# Substitutions in a minibinder against a response regulator receiver domain

The surface this binder covers centres on a helix and extends onto a strand and nearby loops, mixing hydrophobic side chains, histidines and charged groups. It belongs to a response regulator receiver domain-containing protein from Catalinimonas alkaloidigena.

Target sequence: MGALQRIMIVDDDHIHHFVYEEMIADTQVAQEVLTFAQASKALDFLGDACHDADQLPDLILLDLNMPHISGWDFLEAYQKIRPDFAKDVVLMILSSSVYQKDIDRAHAYEDVADFVMTPLTEDKLRTIRDQFFATS

The 85-residue starting binder: DEEEEEEEEDDDDEDDERRERREILIIIINALGGKKRRDKFESIEILKVLLSMIAKKDKFSSRLYRRLKKRLRRIEEEIKEEKER

Computed backbone of the complex, before any changes:
Amino acid sequence: MGALQRIMIVDDDHIHHFVYEEMIADTQVAQEVLTFAQASKALDFLGDACHDADQLPDLILLDLNMPHISGWDFLEAYQKIRPDFAKDVVLMILSSSVYQKDIDRAHAYEDVADFVMTPLTEDKLRTIRDQFFATS
Amino acid sequence: DEEEEEEEEDDDDEDDERRERREILIIIINALGGKKRRDKFESIEILKVLLSMIAKKDKFSSRLYRRLKKRLRRIEEEIKEEKER
């Protein structure tokens, strides 16, 4: 069993959820996938789970381009609750944009571990596992 | 003839089918253009097309069909929740 057990996906596109769930199941990079189409519901979940390491995700994949509550709004709220987490959680931005302003802005958040270009592929998933969740 | 029906080849055939189905899905999703934002109604239409395509294939896993149906129900539930808000 690897260090990456639970991946959380925050992305308003249900087609992305389906594809990513299939990729994760086929590659077995994680045991469980949680999907949230609304940033507010994802934040509610994290707040409820923050003291329970088994409920918290190990990896959060966050889309920036969401309607209503953006990925940026998510990051602002996230940094307020992250200090209470019972374990380390890796957060990465998923984006189709190579716009340097978005990359620079994302790097200003200490909570952001990496910026990953979509489409998310099986190779990218394996790379993330190997770089951030290597078993010892 | 046992060469093609050995248990190891049966396992390989299942892995090849899963890989092939996954590759088809990825190609379809990429062709649909991941850069434009997609609303819930567009997602429903795409899922219905995928379900129709899958119903026509002889070697398709019932697991993938059930997962597509489950995702469709999830979107419908979200639409209902938004109306009741």

All structures and binding outcomes here are computed, and none is measured. Each mutant is built from the parent, meaning the best design so far, and compared with it. Substitutions are always in the binder.

## Leu32 to Ile and Leu64 to Met

Q: What comes of exchanging leucines in helices 2 and 4 for other hydrophobic residues?

A: Predicted affinity rises, and this mutant becomes the parent. The starting binder has no reliable placement, but now Ile32 rests against target Ile15, and Met64 against target Phe18 and Glu22. Branched isoleucine and flexible methionine may fit these surfaces better, though their effects cannot be separated.

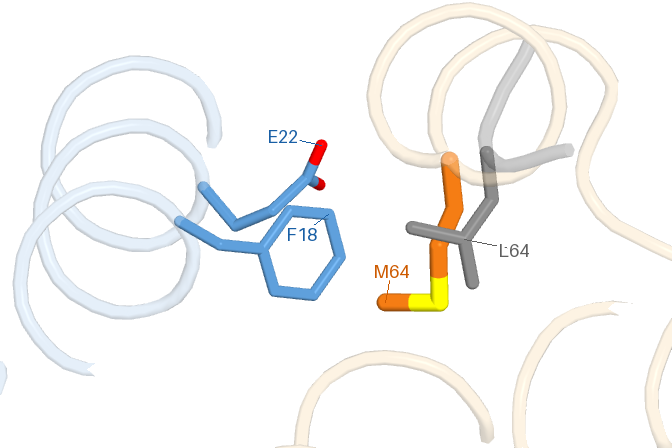
Leu64 to Met beside target Phe18 and Glu22, with the old side chain gray, the new one orange and target residues blue. The close-ups each come from a single predicted structure, whose polar contacts are dashed; the description keeps to bonds found in a majority of the models.

## Leu25 to Tyr, Ile32 to Leu and Glu78 to Asn

Q: How does the binder fare with an aromatic ring and a restored leucine in helix 2, plus an amide in helix 4?

A: Computed binding goes down sharply, and no dependable complex emerges. In the parent, Leu25 lies against target Val19 and Glu22, Ile32 meets target Ile15, and Glu78 hydrogen-bonds to target His14. Disturbing any of these could be responsible.

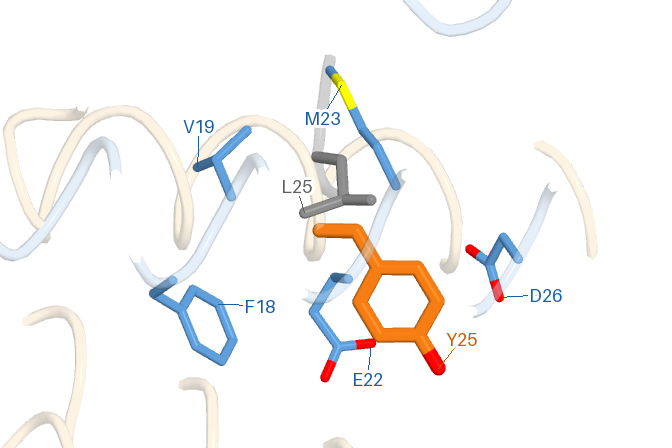
Leu25 to Tyr, overlaid on the parent's pose, near target Phe18, Val19, Glu22, Met23 and Asp26.

## Lys36 to Glu, Arg37 to Met and Leu68 to Ala

Q: What follows when a loop loses positive charge and a helix 4 leucine shrinks?

A: The mutant scores far below the parent and cannot be placed with confidence. Lys36 and Arg37 only graze the target, around its Asn65 and Asp12, whereas Leu68 sits against target Phe18. Losing that hydrophobic cover is a plausible cause, as is the charge change near an acidic loop.

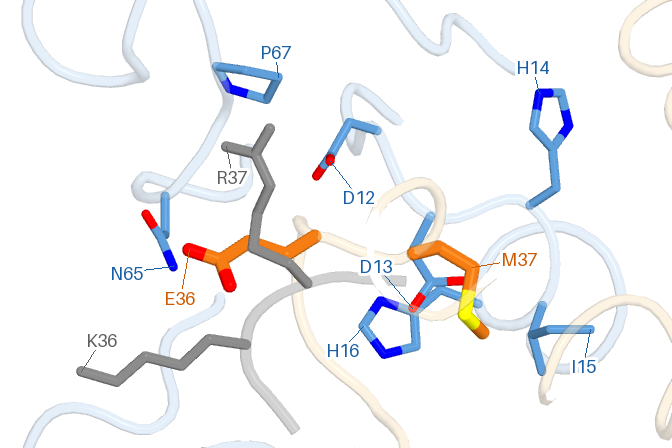
Arg37 to Met and Lys36 to Glu, overlaid on the parent's pose, near target Asp12, Asp13, Asn65 and Pro67.

## Leu25 to Val and Glu78 to Ser

Q: What do shorter side chains do in helices 2 and 4?

A: Predicted affinity is much lower, with no trustworthy binding mode. Valine has less reach than the leucine touching target Val19 and Glu22, and serine may be too short for Glu78's hydrogen bond to target His14. This pairing cannot tell us which matters.

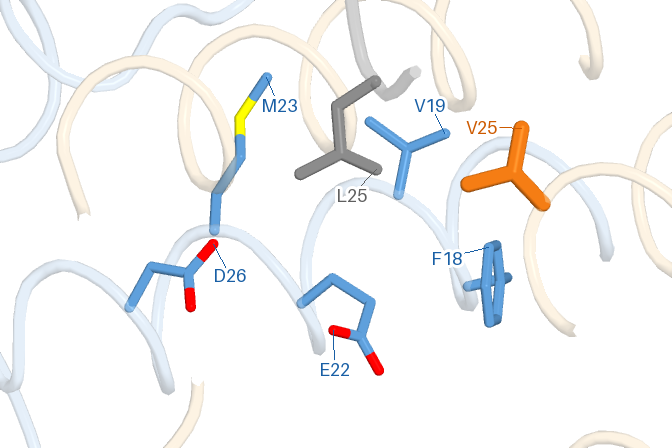
Leu25 to Val, overlaid on the parent's pose, near target Val19, Glu22 and Met23.

## Ile46 to Met and Arg74 to Ile

Q: How does methionine in helix 3 combine with isoleucine in helix 4?

A: Predicted affinity falls steeply, and the binder's position becomes uncertain. The parent's Ile46 contacts target Ile15, and its Arg74 hydrogen-bonds to the backbone of target Thr35. An isoleucine side chain cannot make that bond, and methionine may fit the hydrophobic contact less well.

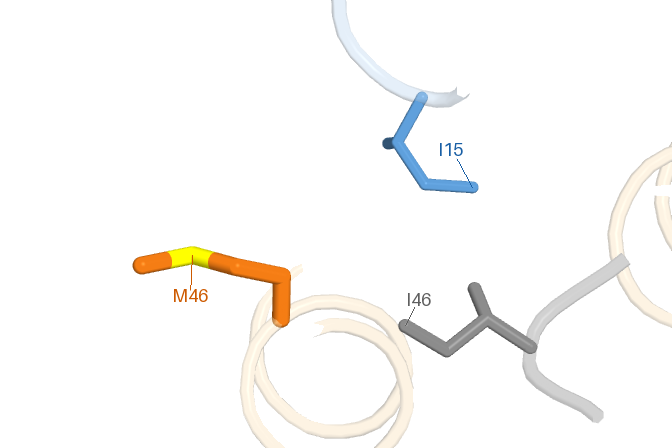
Ile46 to Met, overlaid on the parent's pose, beside target Ile15.

## Ile26 to Arg, Ile29 to Gln and Arg71 to His

Q: What happens when helix 2 becomes more polar and helix 4 takes a histidine?

A: Computed binding goes up, and all three substitutions carry forward. Arg71 hydrogen-bonds to target His14, His17 and Thr35 and forms a salt bridge with target Glu21. His71 instead hydrogen-bonds to target His14 and Glu21, keeps the packing against both histidines and adds target Phe18. A compact polar ring may suit this aromatic cluster.

Position 26 makes no lasting contact either way, and Gln29 only brushes target Val19 and Met23, where Ile29 sits more firmly. Elsewhere, binder Ile28 gains contact with target Phe18, so the credit remains shared.

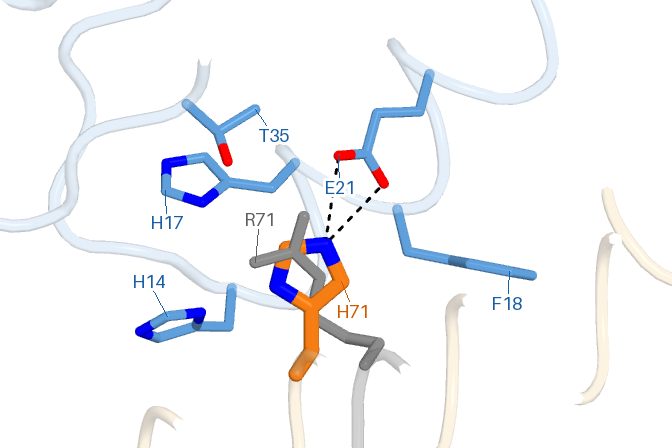
Arg71 to His among target His14, His17, Phe18, Glu21 and Thr35.

## Arg21 to Ile and Ile46 to Ser

Q: What if helix 2 trades charge for a hydrophobic group while helix 3 gains a small polar residue?

A: Predicted affinity is far lower, and no convincing complex forms. Isoleucine cannot keep Arg21's salt bridge to target Asp26, and serine offers little to replace Ile46 against target Ile15. Either loss could explain it.

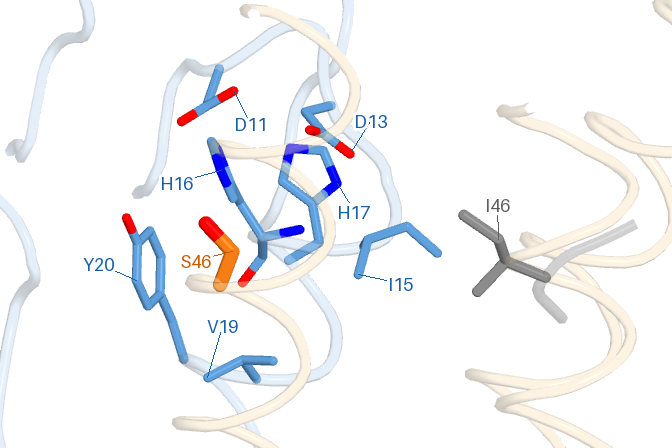
Ile46 to Ser, overlaid on the parent's pose, near target Asp13, Ile15 and Val19.

## Leu47 to Trp

Q: What does a larger hydrophobic side chain do in helix 3?

A: This mutant scores far below the parent, with its placement unresolved. Leu47 nestles against target Ile15, and tryptophan's rigid double ring probably lacks room there. As the only substitution, it accounts for the drop.

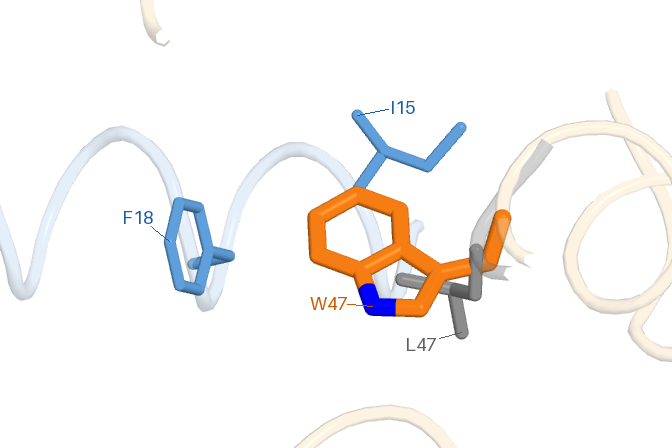
Leu47 to Trp beside target Ile15 and Phe18.

## Leu25 to Val and Ser43 to Gln

Q: How does valine in helix 2 fare alongside glutamine in helix 3?

A: Predicted affinity is higher, making this the new parent. Ser43 only skims target Asp13 and Ile15, while the longer Gln43 lies against both and hydrogen-bonds to the backbone of target His14. Position 25 keeps target Glu22 and exchanges target Val19 for Met23. Binder Arg38 also gains a hydrogen bond to target His16.

Valine is therefore acceptable in this setting, which casts suspicion on Glu78 to Ser in the earlier pairing, although the parent has changed since.

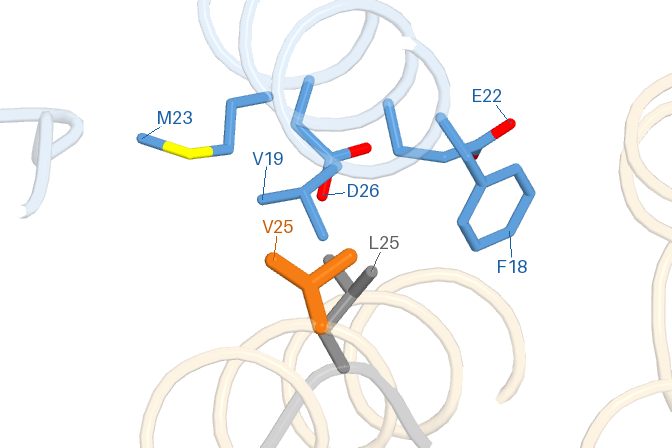
Leu25 to Val near target Val19, Glu22 and Met23.

## Arg37 to His

Q: What does histidine do in place of a loop arginine?

A: Predicted affinity rises, and His37 is kept. Arg37 leans on target Asn65, whereas histidine makes only glancing contact with target Asp12, so local contacts do not explain the gain. The effect may be indirect: binder Arg63 gains a salt bridge to target Asp26, and binder Arg67 settles against target Glu22 while losing its bridge to target Glu21.

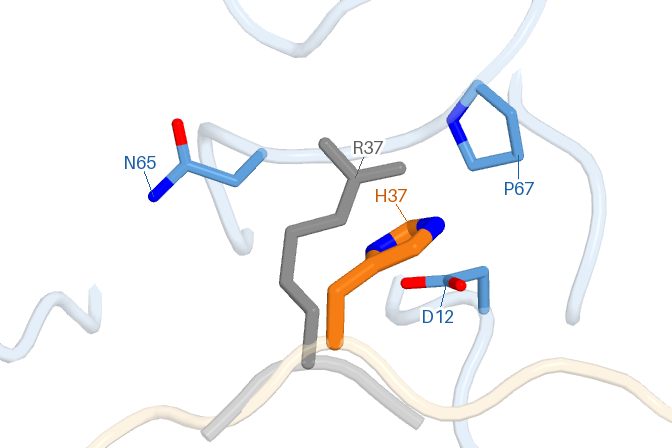
Arg37 to His near target Asp12, Asn65 and Pro67.

## Lys70 to Arg and Glu78 to Asp

Q: What comes of two charge-preserving substitutions in helix 4?

A: Computed binding goes down. Arg70 forms a salt bridge with target Glu21 that lysine lacks, while Asp78 leaves target His14 for target Gln38 and Lys41. Binder Arg63 loses target Asp26, and binder Arg74 loses the backbone of target Thr35. The new polar contacts apparently do not repay these losses.

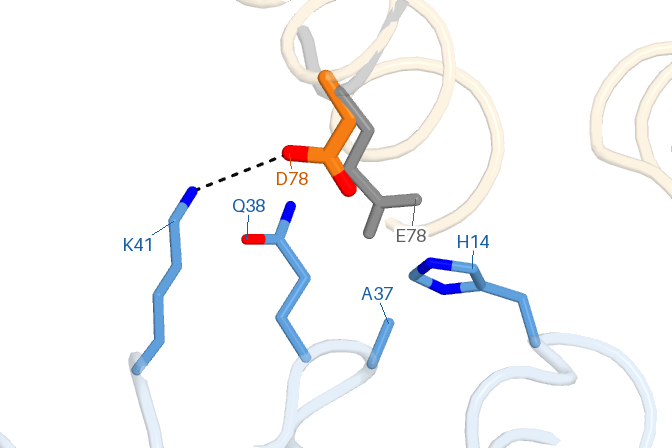
Glu78 to Asp near target His14, Gln38 and Lys41.

## Ile75 to Ala and Glu78 to Asp

Q: What if two side chains a turn apart in helix 4 both shrink?

A: Predicted affinity is about unchanged, so the parent stays. Alanine still touches target His14, as Ile75 does, and Asp78 keeps the hydrogen bond to that histidine without packing against it. Binder His71 loses its own bond to the same residue, while binder Lys40 gains one to the backbone of target Asp12. These changes may roughly cancel.

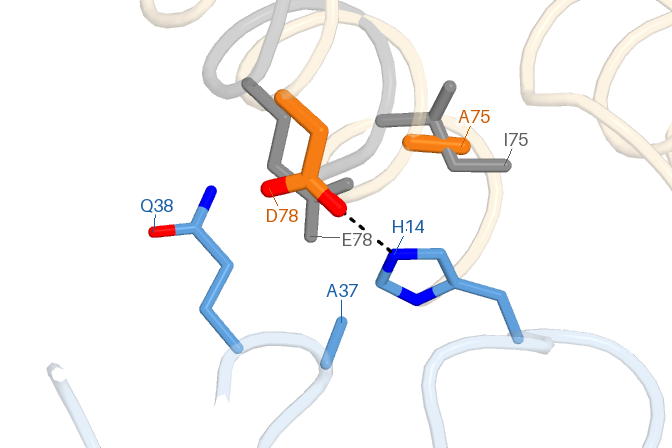
Glu78 to Asp and Ile75 to Ala near target His14, Ala37 and Gln38.

## Ile28 to Val and Arg67 to Tyr

Q: How do a smaller residue in helix 2 and an aromatic one in helix 4 fare?

A: Predicted affinity falls a long way. Val28 keeps target Val19 but lets go of target Phe18. Tyr67 retains arginine's packing and hydrogen-bonds to target Glu21, but cannot form the salt bridge to target Glu22. Binder Arg63 loses its bridges too. Both hydrophobic cover and charge pairing may matter.

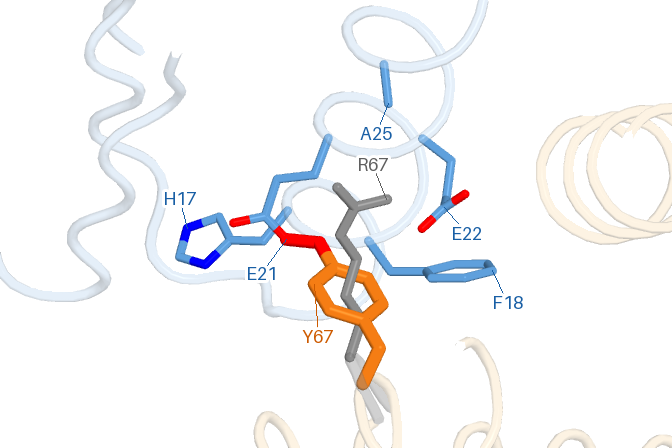
Arg67 to Tyr near target Phe18, Glu21 and Glu22.

## Glu78 to Pro and Glu81 to Lys

Q: What do a proline and a charge reversal do late in helix 4?

A: The mutant scores below the parent. Glu78's grip on target His14 and Glu81's salt bridge to target Lys41 both disappear, and neither replacement holds a contact. Proline may distort the helix, and Lys81 may be repelled by the target's lysine.

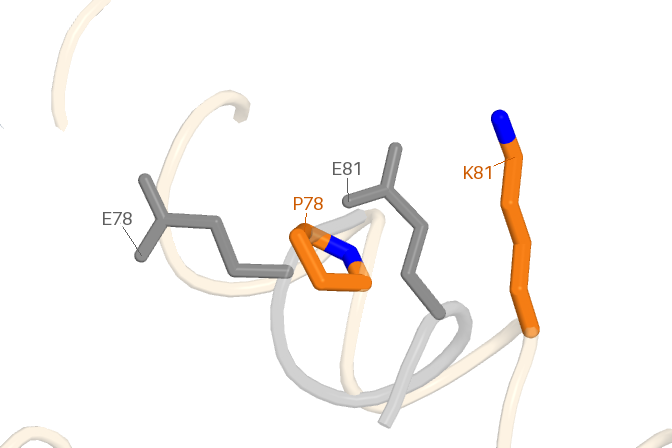
Glu78 to Pro and Glu81 to Lys, with the parent overlaid on the new pose and no target residue near enough to draw.

## Arg63 to Glu and Glu81 to Arg

Q: What happens when opposite charges trade places along helix 4?

A: Predicted affinity is lower. Arg63's salt bridges to target Glu22 and Asp26 vanish, as does Glu81's to target Lys41. Binder Arg21 and Arg22 pick up those target acids, seemingly without compensating. Net charge is unchanged, which suggests that its placement counts.

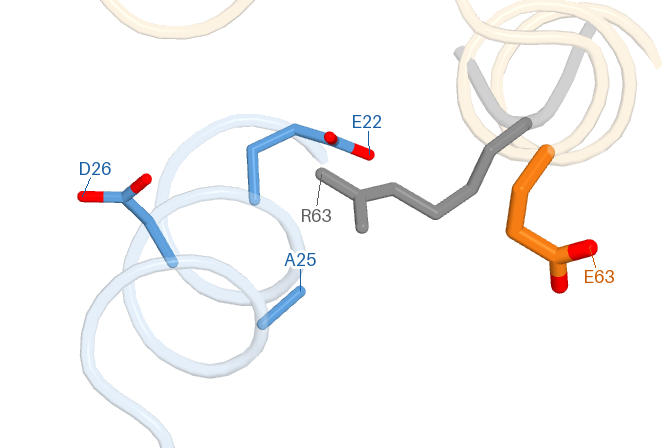
Arg63 to Glu near target Glu22, Ala25 and Asp26.

## Glu78 to Asp

Q: What does shortening this helix 4 acid do alone?

A: Computed binding goes down. Aspartate again leaves target His14 for target Gln38 and Lys41, and binder Arg63 loses target Asp26. Glutamate's extra carbon probably helps it both touch and hydrogen-bond to the histidine. Aspartate breaks even only alongside Ala75, where that hydrogen bond survives.

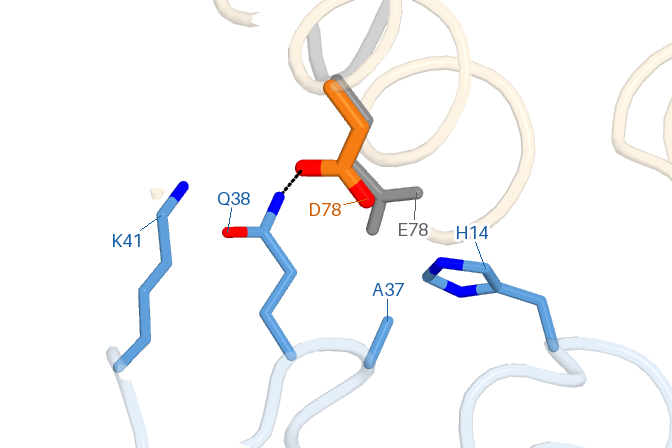
Glu78 to Asp beside target His14, Ala37, Gln38 and Lys41.

## Arg21 to Gln, Lys35 to Arg and Arg38 to Leu

Q: What follows from replacing basic residues in helix 2 and the loop after it?

A: Predicted affinity falls. Gln21 touches target Glu22 but gives up the salt bridge to target Asp26. Arg35, though still positive, loses lysine's contacts with target Asp63 and Ser96. Leu38 only grazes the surface where arginine bonds to target Asp13 and His16. These polar losses probably add up, but none is isolated.

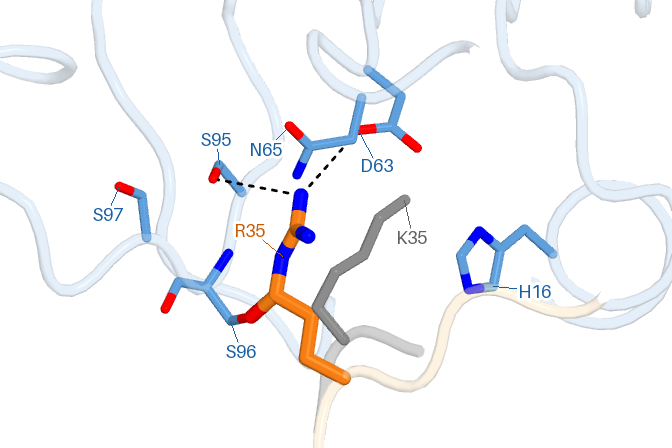
Lys35 to Arg near target Asp63, Asn65 and Ser96.

## What this target wants from a binder

The best design is the Arg37 to His mutant, which also carries Val25, Arg26, Gln29, Ile32, Gln43, Met64 and His71. Its predicted affinity is far higher than the starting binder's, and its interface is modelled with confidence.

Final sequence: DEEEEEEEEDDDDEDDERRERREIVRIIQNAIGGKKHRDKFEQIEILKVLLSMIAKKDKFSSRMYRRLKKHLRRIEEEIKEEKER

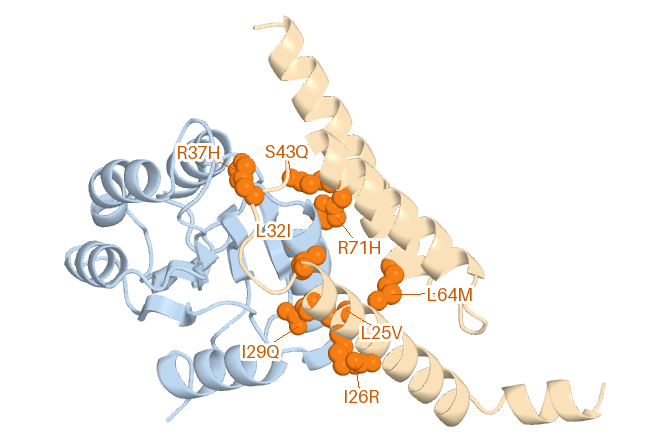
The final complex, with the target pale blue, the binder pale orange and side chains that differ from the start as orange spheres.

The predictions favor a closely fitted hydrophobic centre. Binder Ile32, Ile46 and Leu47 surround target Ile15, while binder Ile28, Met64 and Leu68 cover target Phe18. Aliphatic side chains of about this size suit these positions.

Around target His14, they favor polar groups with suitable reach: binder Gln43 for backbone hydrogen bonds, His71 against the rings, Arg74 extending to target Thr35, and Glu78 on the histidine itself.

At the rim, they favor complementary charges. Binder Arg21, Arg63 and Arg67 serve the acidic patch of target Glu22 and Asp26. Binder Lys35 pairs with target Asp63, binder Arg38 with target Asp13, and binder Glu81 with target Lys41.

The clearest changes to avoid, each tested alone, are tryptophan at binder position 47 and aspartate at 78. Combined substitutions also caution against shrinking the hydrophobic centre or removing or reversing the paired charges.